# Fitting an antibody to a PadR family regulator

The starting design is an antibody Fv that sits across helices, strands and an arginine-rich loop of its target, a PadR family transcriptional regulator from Cytophagia. All structures and binding effects here are computed, not measured.

Target: MEKEHLGELEELILLLVVMLKEEAYGFAIRKALKDQANRTVTIGAVHGTVNRLEKKGFVESDMSDATEVRGGRRKRIFTVTASGKKALQKSQELKVSLWTQIPEFSLGNQ

Starting design: VH: EVQLVQSGAEVKKPGESLKISCKGSGYNFKRYDIGWVRQMPGKGLEWMGDIIAWDSYTYYSEKFKVQVTISADKSISTAYLQWSSLKASDTAMYYCARALDQDSADYAYWGQGTLVTVSS VL: DIVMTQTPLSLSVTPGQPASISCRSSQSVLADGGYDLLHWYLQKPGQSPQLLIYEASNRYEGVPDRFSGSGSGTDFTLKISRVEAEDVGVYYCMQSVGLYNTFGQGTKVEIK

Computed backbone of the complex, before any changes:
């Protein structure tokens, strides 16, 4: 199964969608990017990235249920597909493999 | 290119029904909400309501929720604003608008407006 | 409903001079995720409204950098560093944090 590989922001967002579970909506992902990845992006950049992930088959979405108790409008909730989880695992395994082959002193400061 | 094209101007009498349309193109219609905004002659903008095109769930301003019906037909990418019985006070310009992004209401794209004139 | 109050309601400016418009909300417009859902629009004479600023401080695509937005919570400001003839029109703030959106009353900007 050969799909386009994950860009950096795509990978970060895919990780955050997994981490946020049933609460992965645009503003929550944006907040998590800021709080947990030190990345400040627009809501449009988040949705643009998730749209690309959806086009690749890595993410799917549906509208949440509306309730007045939850204090807001309905939100589009994103979930990671089996293909998306596999793509993420593959990317992480590659990075770990390359990282462990780097000589320790090559990354140090002097 | 995202476009919203509204139906043409209307001249009506009190008590008549009316349905005006807003056709969206250049984007995935079901993914974005459409809002309706009224502007009475010489007055400011008033939000009337939003519709979620995906399943036609609608948020209404309290002022308008009994007076109008907002609907959509996603098979033809069109939202509607409808009165069952017009009043002279319904004379206004009506705009449809689409948010910049999904799950937001920062209206980035606006229709050209539909002028509705109600006079006896 | 969240009430949005703009000041001034009318502003007459010499070309090239700065202008400042205030918008105050009756309740906080800070949403989940820590972003203020406060937006600014310009309606030029005879035209549909156009988006200038979204989320308090972000310029919409194609908007000149002489326009800037600032503020948080309940107090917001739109600034035009050097007013040009094409900036004439009515400026509106709008909140979208609640179930119901609301506009300010509008600020008419004219050139002297």
């Amino acid at each position: 199964m050969e799909k386009e590989h994950l860009g950096e922001l795509e990978e970060l967002i895919l990780l955050l969608v997994v981490m946020l579970k049933e609460e992965a909506y645009g503003f929550a992902i944006r907040k998590a990017l800021k709080d947990q990845a030190n990345r400040t992006v627009t809501i449009g950049a988040v949705h643009g990235t998730v749209n690309r992930l959806e086009k690749k088959g890595f993410v799917e979405s549906d509208m949440s249920d509306a309730t007045e108790v939850r204090g807001g409008r309905r939100k589009r909730i994103f979930t990671v597909t089996a293909s998306g989880k596999k793509a993420l695992q593959k990317s992480q395994e590659l990075k770990v493999s390359l990282w462990t082959q780097i000589p320790e002193f090559s990354l140090g400061n002097q | 290119e995202v476009q919203l094209v509204q139906s043409g101007a209307e001249v009506k009498k009190p008590g008549e029904s009316l349905k005006i349309s807003c056709k969206g193109s250049g984007y995935n219609f079901k993914r974005y909400d459409i809002g309706w905004v009224r502007q009475m002659p010489g007055k400011g903008l008033e939000w009337m309501g939003d519709i979620i095109a995906w399943d036609s769930y609608t948020y209404y301003s309290e002022k308008f929720k009994v007076q109008v019906t907002i609907s959509a037909d996603k098979s033809i990418s069109t939202a509607y604003l409808q009165w069952s019985s017009l009043k002279a006070s319904d004379t206004a310009m009506y705009y449809c608008a689409r948010a910049l992004d999904q799950d937001s209401a920062d209206y980035a794209y606006w229709g050209q407006g539909t002028l509705v004139t109600v006079s006896s | 409903d969240i009430v949005m109050t703009q000041t001034p309601l009318s502003l007459s400016v010499t070309p090239g001079q700065p202008a400042s418009i205030s918008c105050r909300s009756s309740q906080s417009v800070l949403a989940d995720g820590g972003y203020d859902l406060l937006h600014w629009y310009l309606q030029k004479p005879g035209q549909s409204p156009q988006l200038l600023i979204y989320e308090a401080s972000n310029r919409y695509e194609g908007v000149p950098d002489r326009f800037s937005g600032s503020g948080s919570g309940t107090d917001f400001t739109l600034k035009i560093s050097r007013v040009e003839a094409e900036d004439v029109g009515v400026y509106y703030c709008m909140q979208s944090v609640g179930l119901y959106n609301t506009f300010g009353q509008g600020t008419k900007v004219e050139i002297k």

Numbering is sequential along each chain. Binder residues are marked heavy or light, and all others belong to the target.

Heavy D50, heavy D55 and light E55 form salt bridges with target R73, R74 and R30, respectively. Heavy I52 and W54 rest against target M63, while light L37 meets target F27.

## The arginine-rich loop and its surroundings

Problem: Round 1 makes the replacements heavy D33F, D50K and D55S. The first aspartate grazes R73, and the others pair with R73 and R74. Is there any binding benefit?

Solution: None. The set is a large predicted liability. No reliable pose emerges, but removing two salt bridges and placing lysine near arginine probably turns attraction into repulsion.

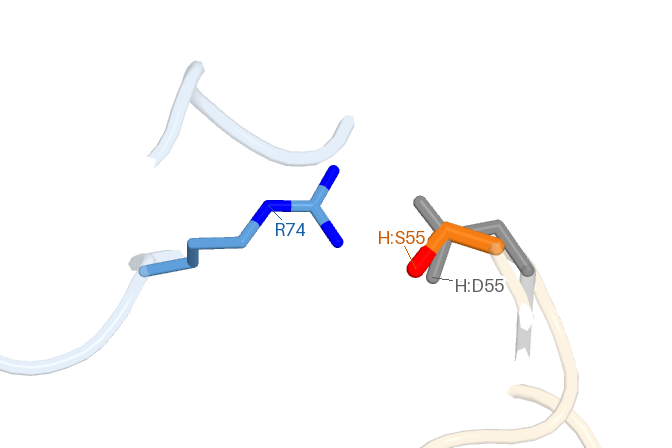
Heavy D55S is laid onto the earlier pose near R74, with the old side chain gray, the new one orange and the target blue. The close-ups each come from a single predicted structure, whose polar contacts are dashed; the text follows the consensus of the predictions, so the two can differ.

Problem: Round 2 combines heavy D55A with light N58E and G98W. The aspartate pairs with R74, the asparagine has no stable contact, and the glycine brushes R73. Is binding tighter, looser or the same?

Solution: Looser, by prediction. Heavy A55 meets M63, light W98 reaches V69 and R70, and contacts form elsewhere with H47 and N51. These gains may not repay the lost salt bridge.

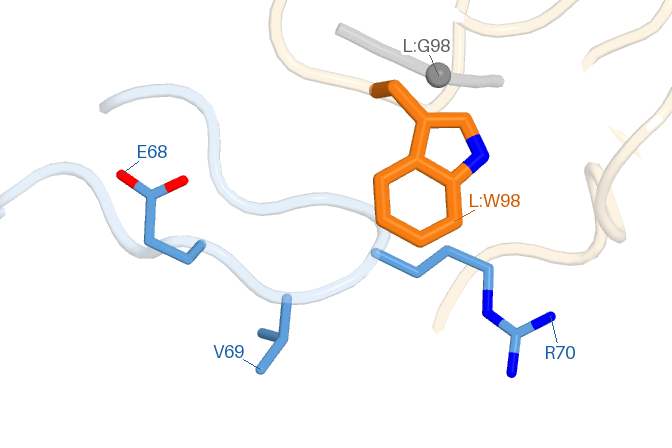
Light G98W is shown with target E68, V69 and R70.

Problem: Round 3 tries heavy I52P, heavy D103T and light N101F. The isoleucine lies against M63 and R74, the aspartate touches K75 and hydrogen-bonds to the R76 backbone, and the asparagine skims R73. Does this help or harm binding?

Solution: It harms predicted binding. The new contacts are uncertain, though proline may distort the loop facing M63.

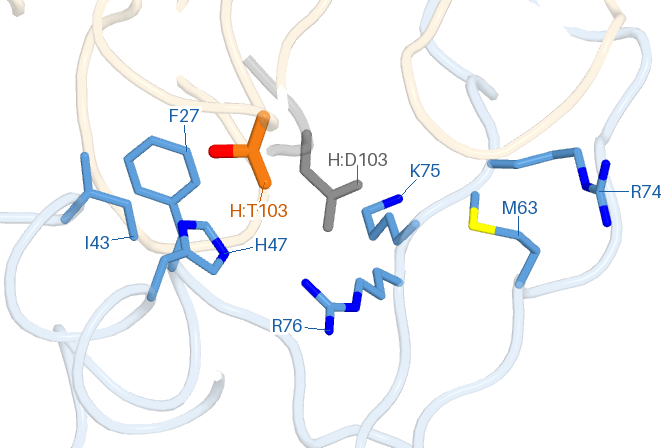
Heavy D103T appears among target residues including K75 and R76.

Problem: Round 4 brings heavy Y59K, light G33E and light L99F. The tyrosine rests on R73 and bonds to the R74 backbone, the glycine grazes K31, and the leucine meets G72 and R73, bonding to the latter through its backbone. Is binding compromised relative to the best design so far?

Solution: No, it is predicted to be about equal, and the starting design stays. Heavy K59 bonds to the G71 backbone but sits near positive R73, which light F99 no longer holds. Light E33 gains a salt bridge with R70 and a hydrogen bond to Y25. Gains and losses plausibly cancel.

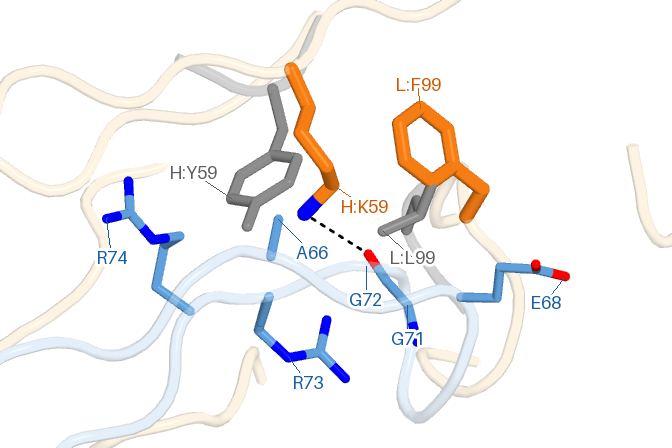
Light L99F and heavy Y59K are shown with the target stretch G71 to R74.

## The helices and the loop together

Problem: Round 5 tests heavy R31F, heavy D33G and light E55S. The arginine pairs with E54 close to positive R76, the aspartate brushes R73, and the glutamate pairs with R30. Does binding gain anything?

Solution: No, the prediction is far worse. Without a dependable pose the cause is unclear, but losing the acid opposite R30 is a candidate.

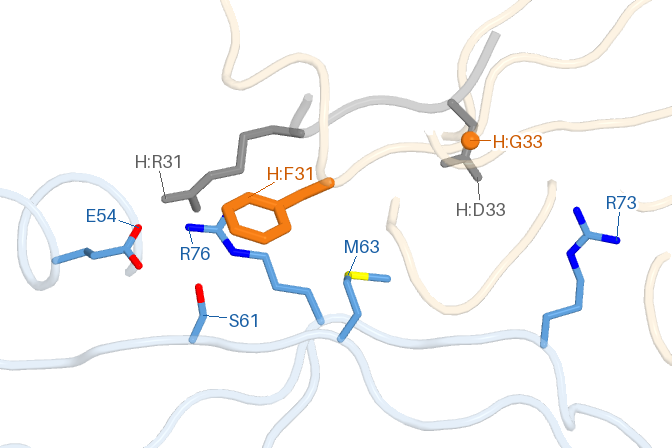
Heavy R31F and D33G appear with target E54, R73 and R76.

Problem: Round 6 introduces heavy D55W, Y57I and Q102T. The aspartate pairs with R74, the tyrosine lies against A66 and R74, and the glutamine touches H47 and bonds to N51. What is the verdict: tighter, looser or unchanged?

Solution: Much looser in the model, which cannot place the binder with confidence. Target R74 probably suffers from losing both its countercharge and its aromatic neighbour.

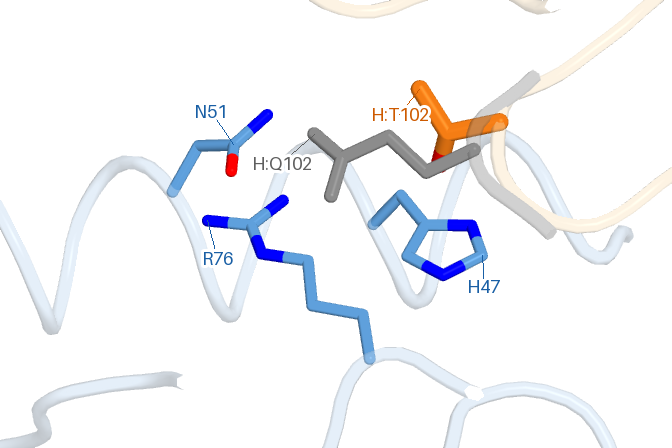
Heavy Q102T is drawn with target H47, N51 and R76.

Problem: Round 7 makes heavy D55Y, heavy D101N and light L37V, whose original residues contact R74, I43 and F27, respectively. Put plainly, is that a help or a harm?

Solution: A large predicted harm, with no trustworthy pose. Tyrosine cannot supply a negative charge to R74, and the shorter valine may not reach F27.

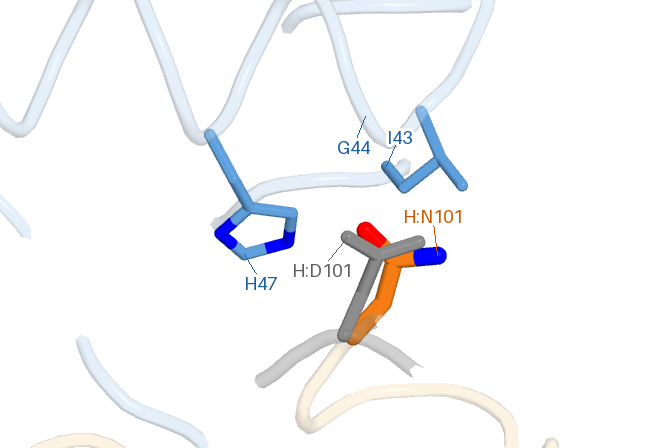
Heavy D101N is shown with target I43, G44 and H47.

Problem: Round 8 tries heavy R31N, Y57P and Y59F. The arginine pairs with E54, the first tyrosine covers A66 and R74, and the second touches R73 and bonds to the R74 backbone. Does binding suffer?

Solution: Yes, it is expected to suffer badly. The pose is unresolved, but proline removes a ring beside R74 and may bend the binder's loop out of shape.

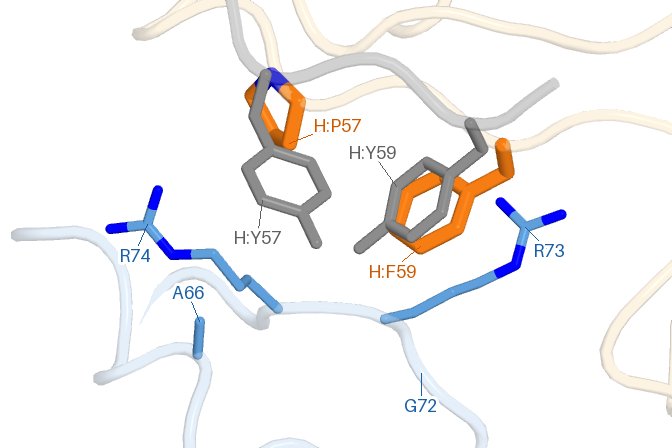
Heavy Y59F and Y57P appear with target A66, R73 and R74.

Problem: Round 9 combines heavy D55K with light L37Y and L99W. The aspartate pairs with R74, the first leucine meets F27, and the second holds G72 and R73. Is there a benefit to binding?

Solution: None, as predicted binding weakens. Heavy K55 pairs with D62, light Y37 touches F27 and R70, and light W99 shifts to A66, G71 and G72. These contacts seem a poor exchange for those with R73 and R74.

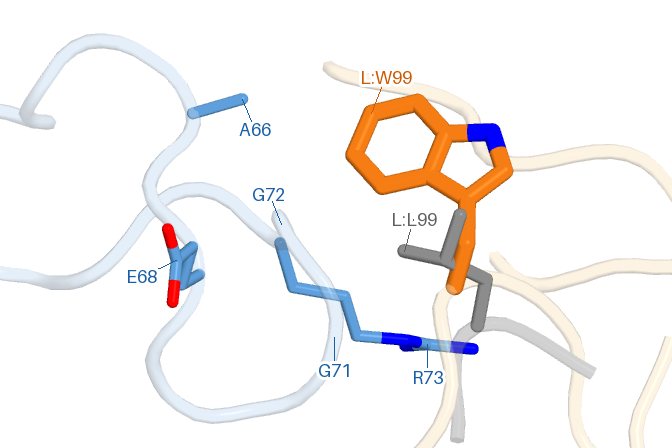
Light L99W is drawn with target A66, G71, G72 and R73.

Problem: Round 10 tests heavy D50G, heavy D101Q and light E55W. In order, the old residues pair with R73, touch I43 and pair with R30. Does binding tighten, loosen or hold?

Solution: It loosens sharply in the prediction, and no clear pose is found. Depriving two target arginines of acidic partners is the likely cost.

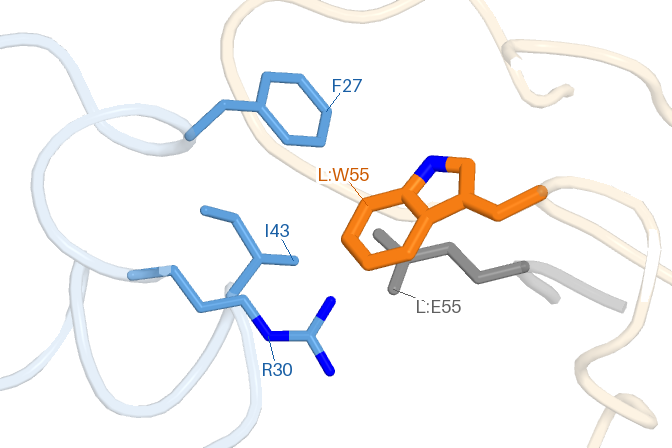
Light E55W is shown with target F27, R30 and I43.

Problem: Round 11 brings heavy I52Y, heavy Y59R and light Y35R. The isoleucine meets M63 and R74, the heavy tyrosine contacts R73 and R74, and the light tyrosine bonds to R30. Is binding helped or harmed?

Solution: Greatly harmed, by computation. The placement is uncertain, but two added arginines may be repelled by this positive surface, and tyrosine may crowd M63.

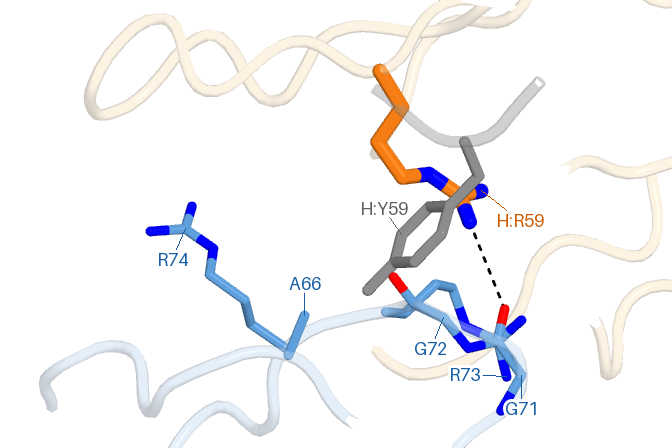
Heavy Y59R appears with the target stretch G71 to R74.

Problem: Round 12 makes heavy D55Y, heavy D101R and light E55I, replacing acids that contact R74, I43 and R30, respectively. Does this compromise binding?

Solution: Yes, severely, in the prediction. No pose is credible, but trading three acids for two neutral residues and an arginine probably spoils the charge match.

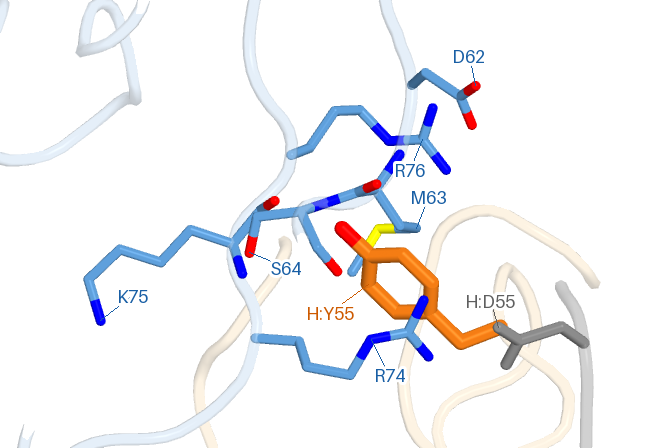
Heavy D55Y is laid onto the earlier pose near target D62, M63 and R74.

Problem: Round 13 tries heavy N28E, heavy R31Y and light G33Y. The asparagine has no lasting contact, the arginine pairs with E54 near R76, and the glycine skims K31. Is there any gain in binding?

Solution: Yes, a predicted benefit, and this becomes the best design so far. Heavy Y31 lies against N51 and R76, and light Y33 against Y25 and F27. Heavy E28 finds no stable partner, and light Y35 loses its bond to R30. Less repulsion from R76 and more aromatic packing are plausible reasons, though no replacement is tested alone.

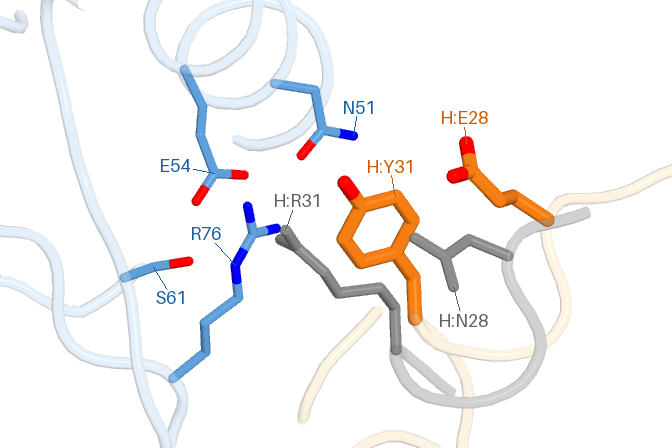
Heavy R31Y and N28E are drawn with target N51, E54 and R76.

## The third binding loop of each chain

Problem: Round 14 adds heavy D101S, light A31N and light N101Y to that design. The aspartate touches I43, the alanine has no consistent contact, and the asparagine grazes R73. Is binding tighter, looser or the same?

Solution: Tighter, as modelled, and all three carry forward. Heavy S101 keeps I43, light N31 brushes F27, and light Y101 lies against R73 and hydrogen-bonds to it. Light Y33 also gains a bond to Y25. Together these may outweigh hydrogen bonds lost to D62 and the R76 backbone.

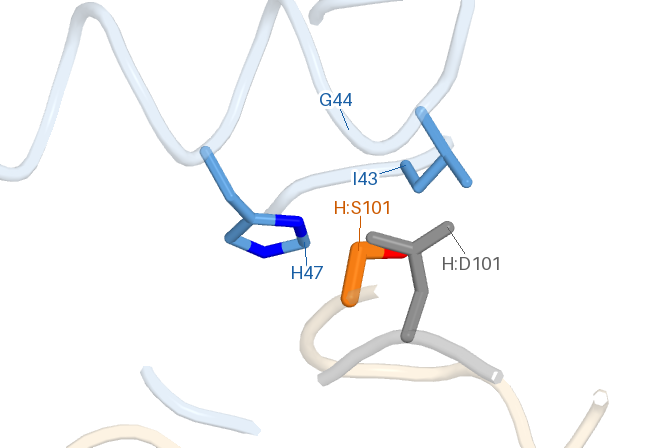
Heavy D101S is shown with target I43, G44 and H47.

Problem: Round 15 tests heavy Q102P, light S96T and light V97I. The glutamine now rests on R76 and bonds to it, the serine has no regular partner, and the valine just reaches G71. Do they help or harm binding?

Solution: They are predicted to harm it and are dropped. Heavy P102 contacts H47 instead of R76, while the light replacements gain nothing. Losing the R76 bond or stiffening the loop could be responsible.

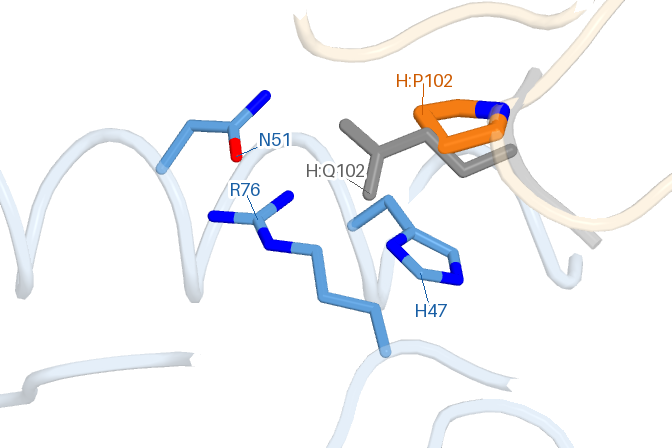
Heavy Q102P appears with target H47, N51 and R76.

## The patch around target F27

Problem: Round 16 combines heavy W54S with light Y33V and Y35W. The tryptophan covers E54, S61, M63 and R76. The first tyrosine bonds to Y25 and touches F27, A28 and K31, and the second meets F27 and R30. Is binding compromised relative to the best design so far?

Solution: No, predicted binding roughly matches it, and the replacements are not kept. Heavy S54 only grazes M63 and R76, light V33 retains F27 and K31, and light W35 spans F27, R30 and K31. The larger ring may compensate, but the contacts do not fully explain the tie.

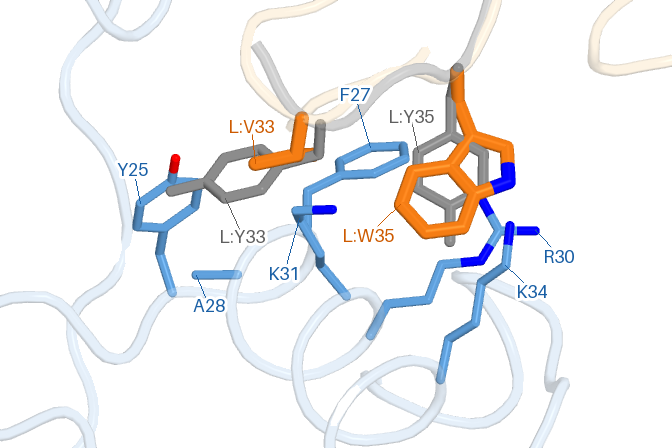
Light Y33V and Y35W are drawn with target Y25, F27, R30 and K31.

## The whole interface

The best design overall comes from round 14 and carries heavy N28E, R31Y and D101S with light A31N, G33Y and N101Y. Its predicted binding is far better than the start's. The interface is modelled with moderate confidence, and here heavy E28 pairs with target K55.

Final design: VH: EVQLVQSGAEVKKPGESLKISCKGSGYEFKYYDIGWVRQMPGKGLEWMGDIIAWDSYTYYSEKFKVQVTISADKSISTAYLQWSSLKASDTAMYYCARALSQDSADYAYWGQGTLVTVSS VL: DIVMTQTPLSLSVTPGQPASISCRSSQSVLNDYGYDLLHWYLQKPGQSPQLLIYEASNRYEGVPDRFSGSGSGTDFTLKISRVEAEDVGVYYCMQSVGLYYTFGQGTKVEIK

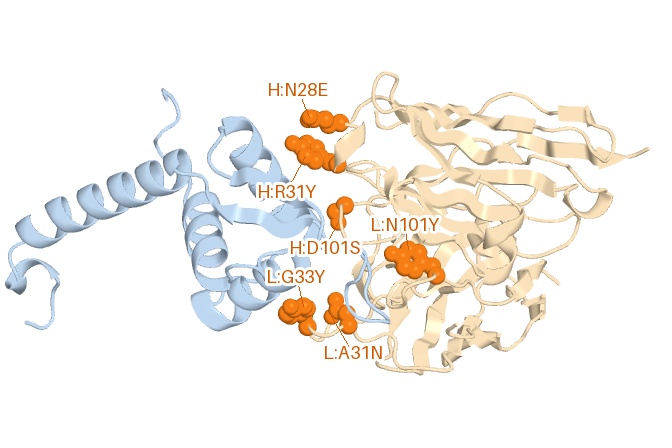
The final complex shows the target in pale blue, the binder in pale orange and side chains that differ from the start as orange spheres.

The predictions favor acids at heavy 50, heavy 55 and light 55, facing target R73, R74 and R30. Every round that removes one fares worse, although other replacements always accompany the loss.

They also favor tyrosines, whose rings can lie along arginine side chains and whose hydroxyls can hydrogen-bond: heavy Y31 by R76, heavy Y57 by R74, and heavy Y59 and light Y101 by R73. Nonpolar or aromatic side chains suit light 33, 35 and 37 around F27, and isoleucine suits heavy 52 beside M63. Small serine fits at heavy 101, and glutamine at heavy 102 offers R76 a hydrogen bond.

The predictions disfavor building up positive charge, placing proline in the heavy contact loops, and giving up the salt bridges to target arginines for extra bulk.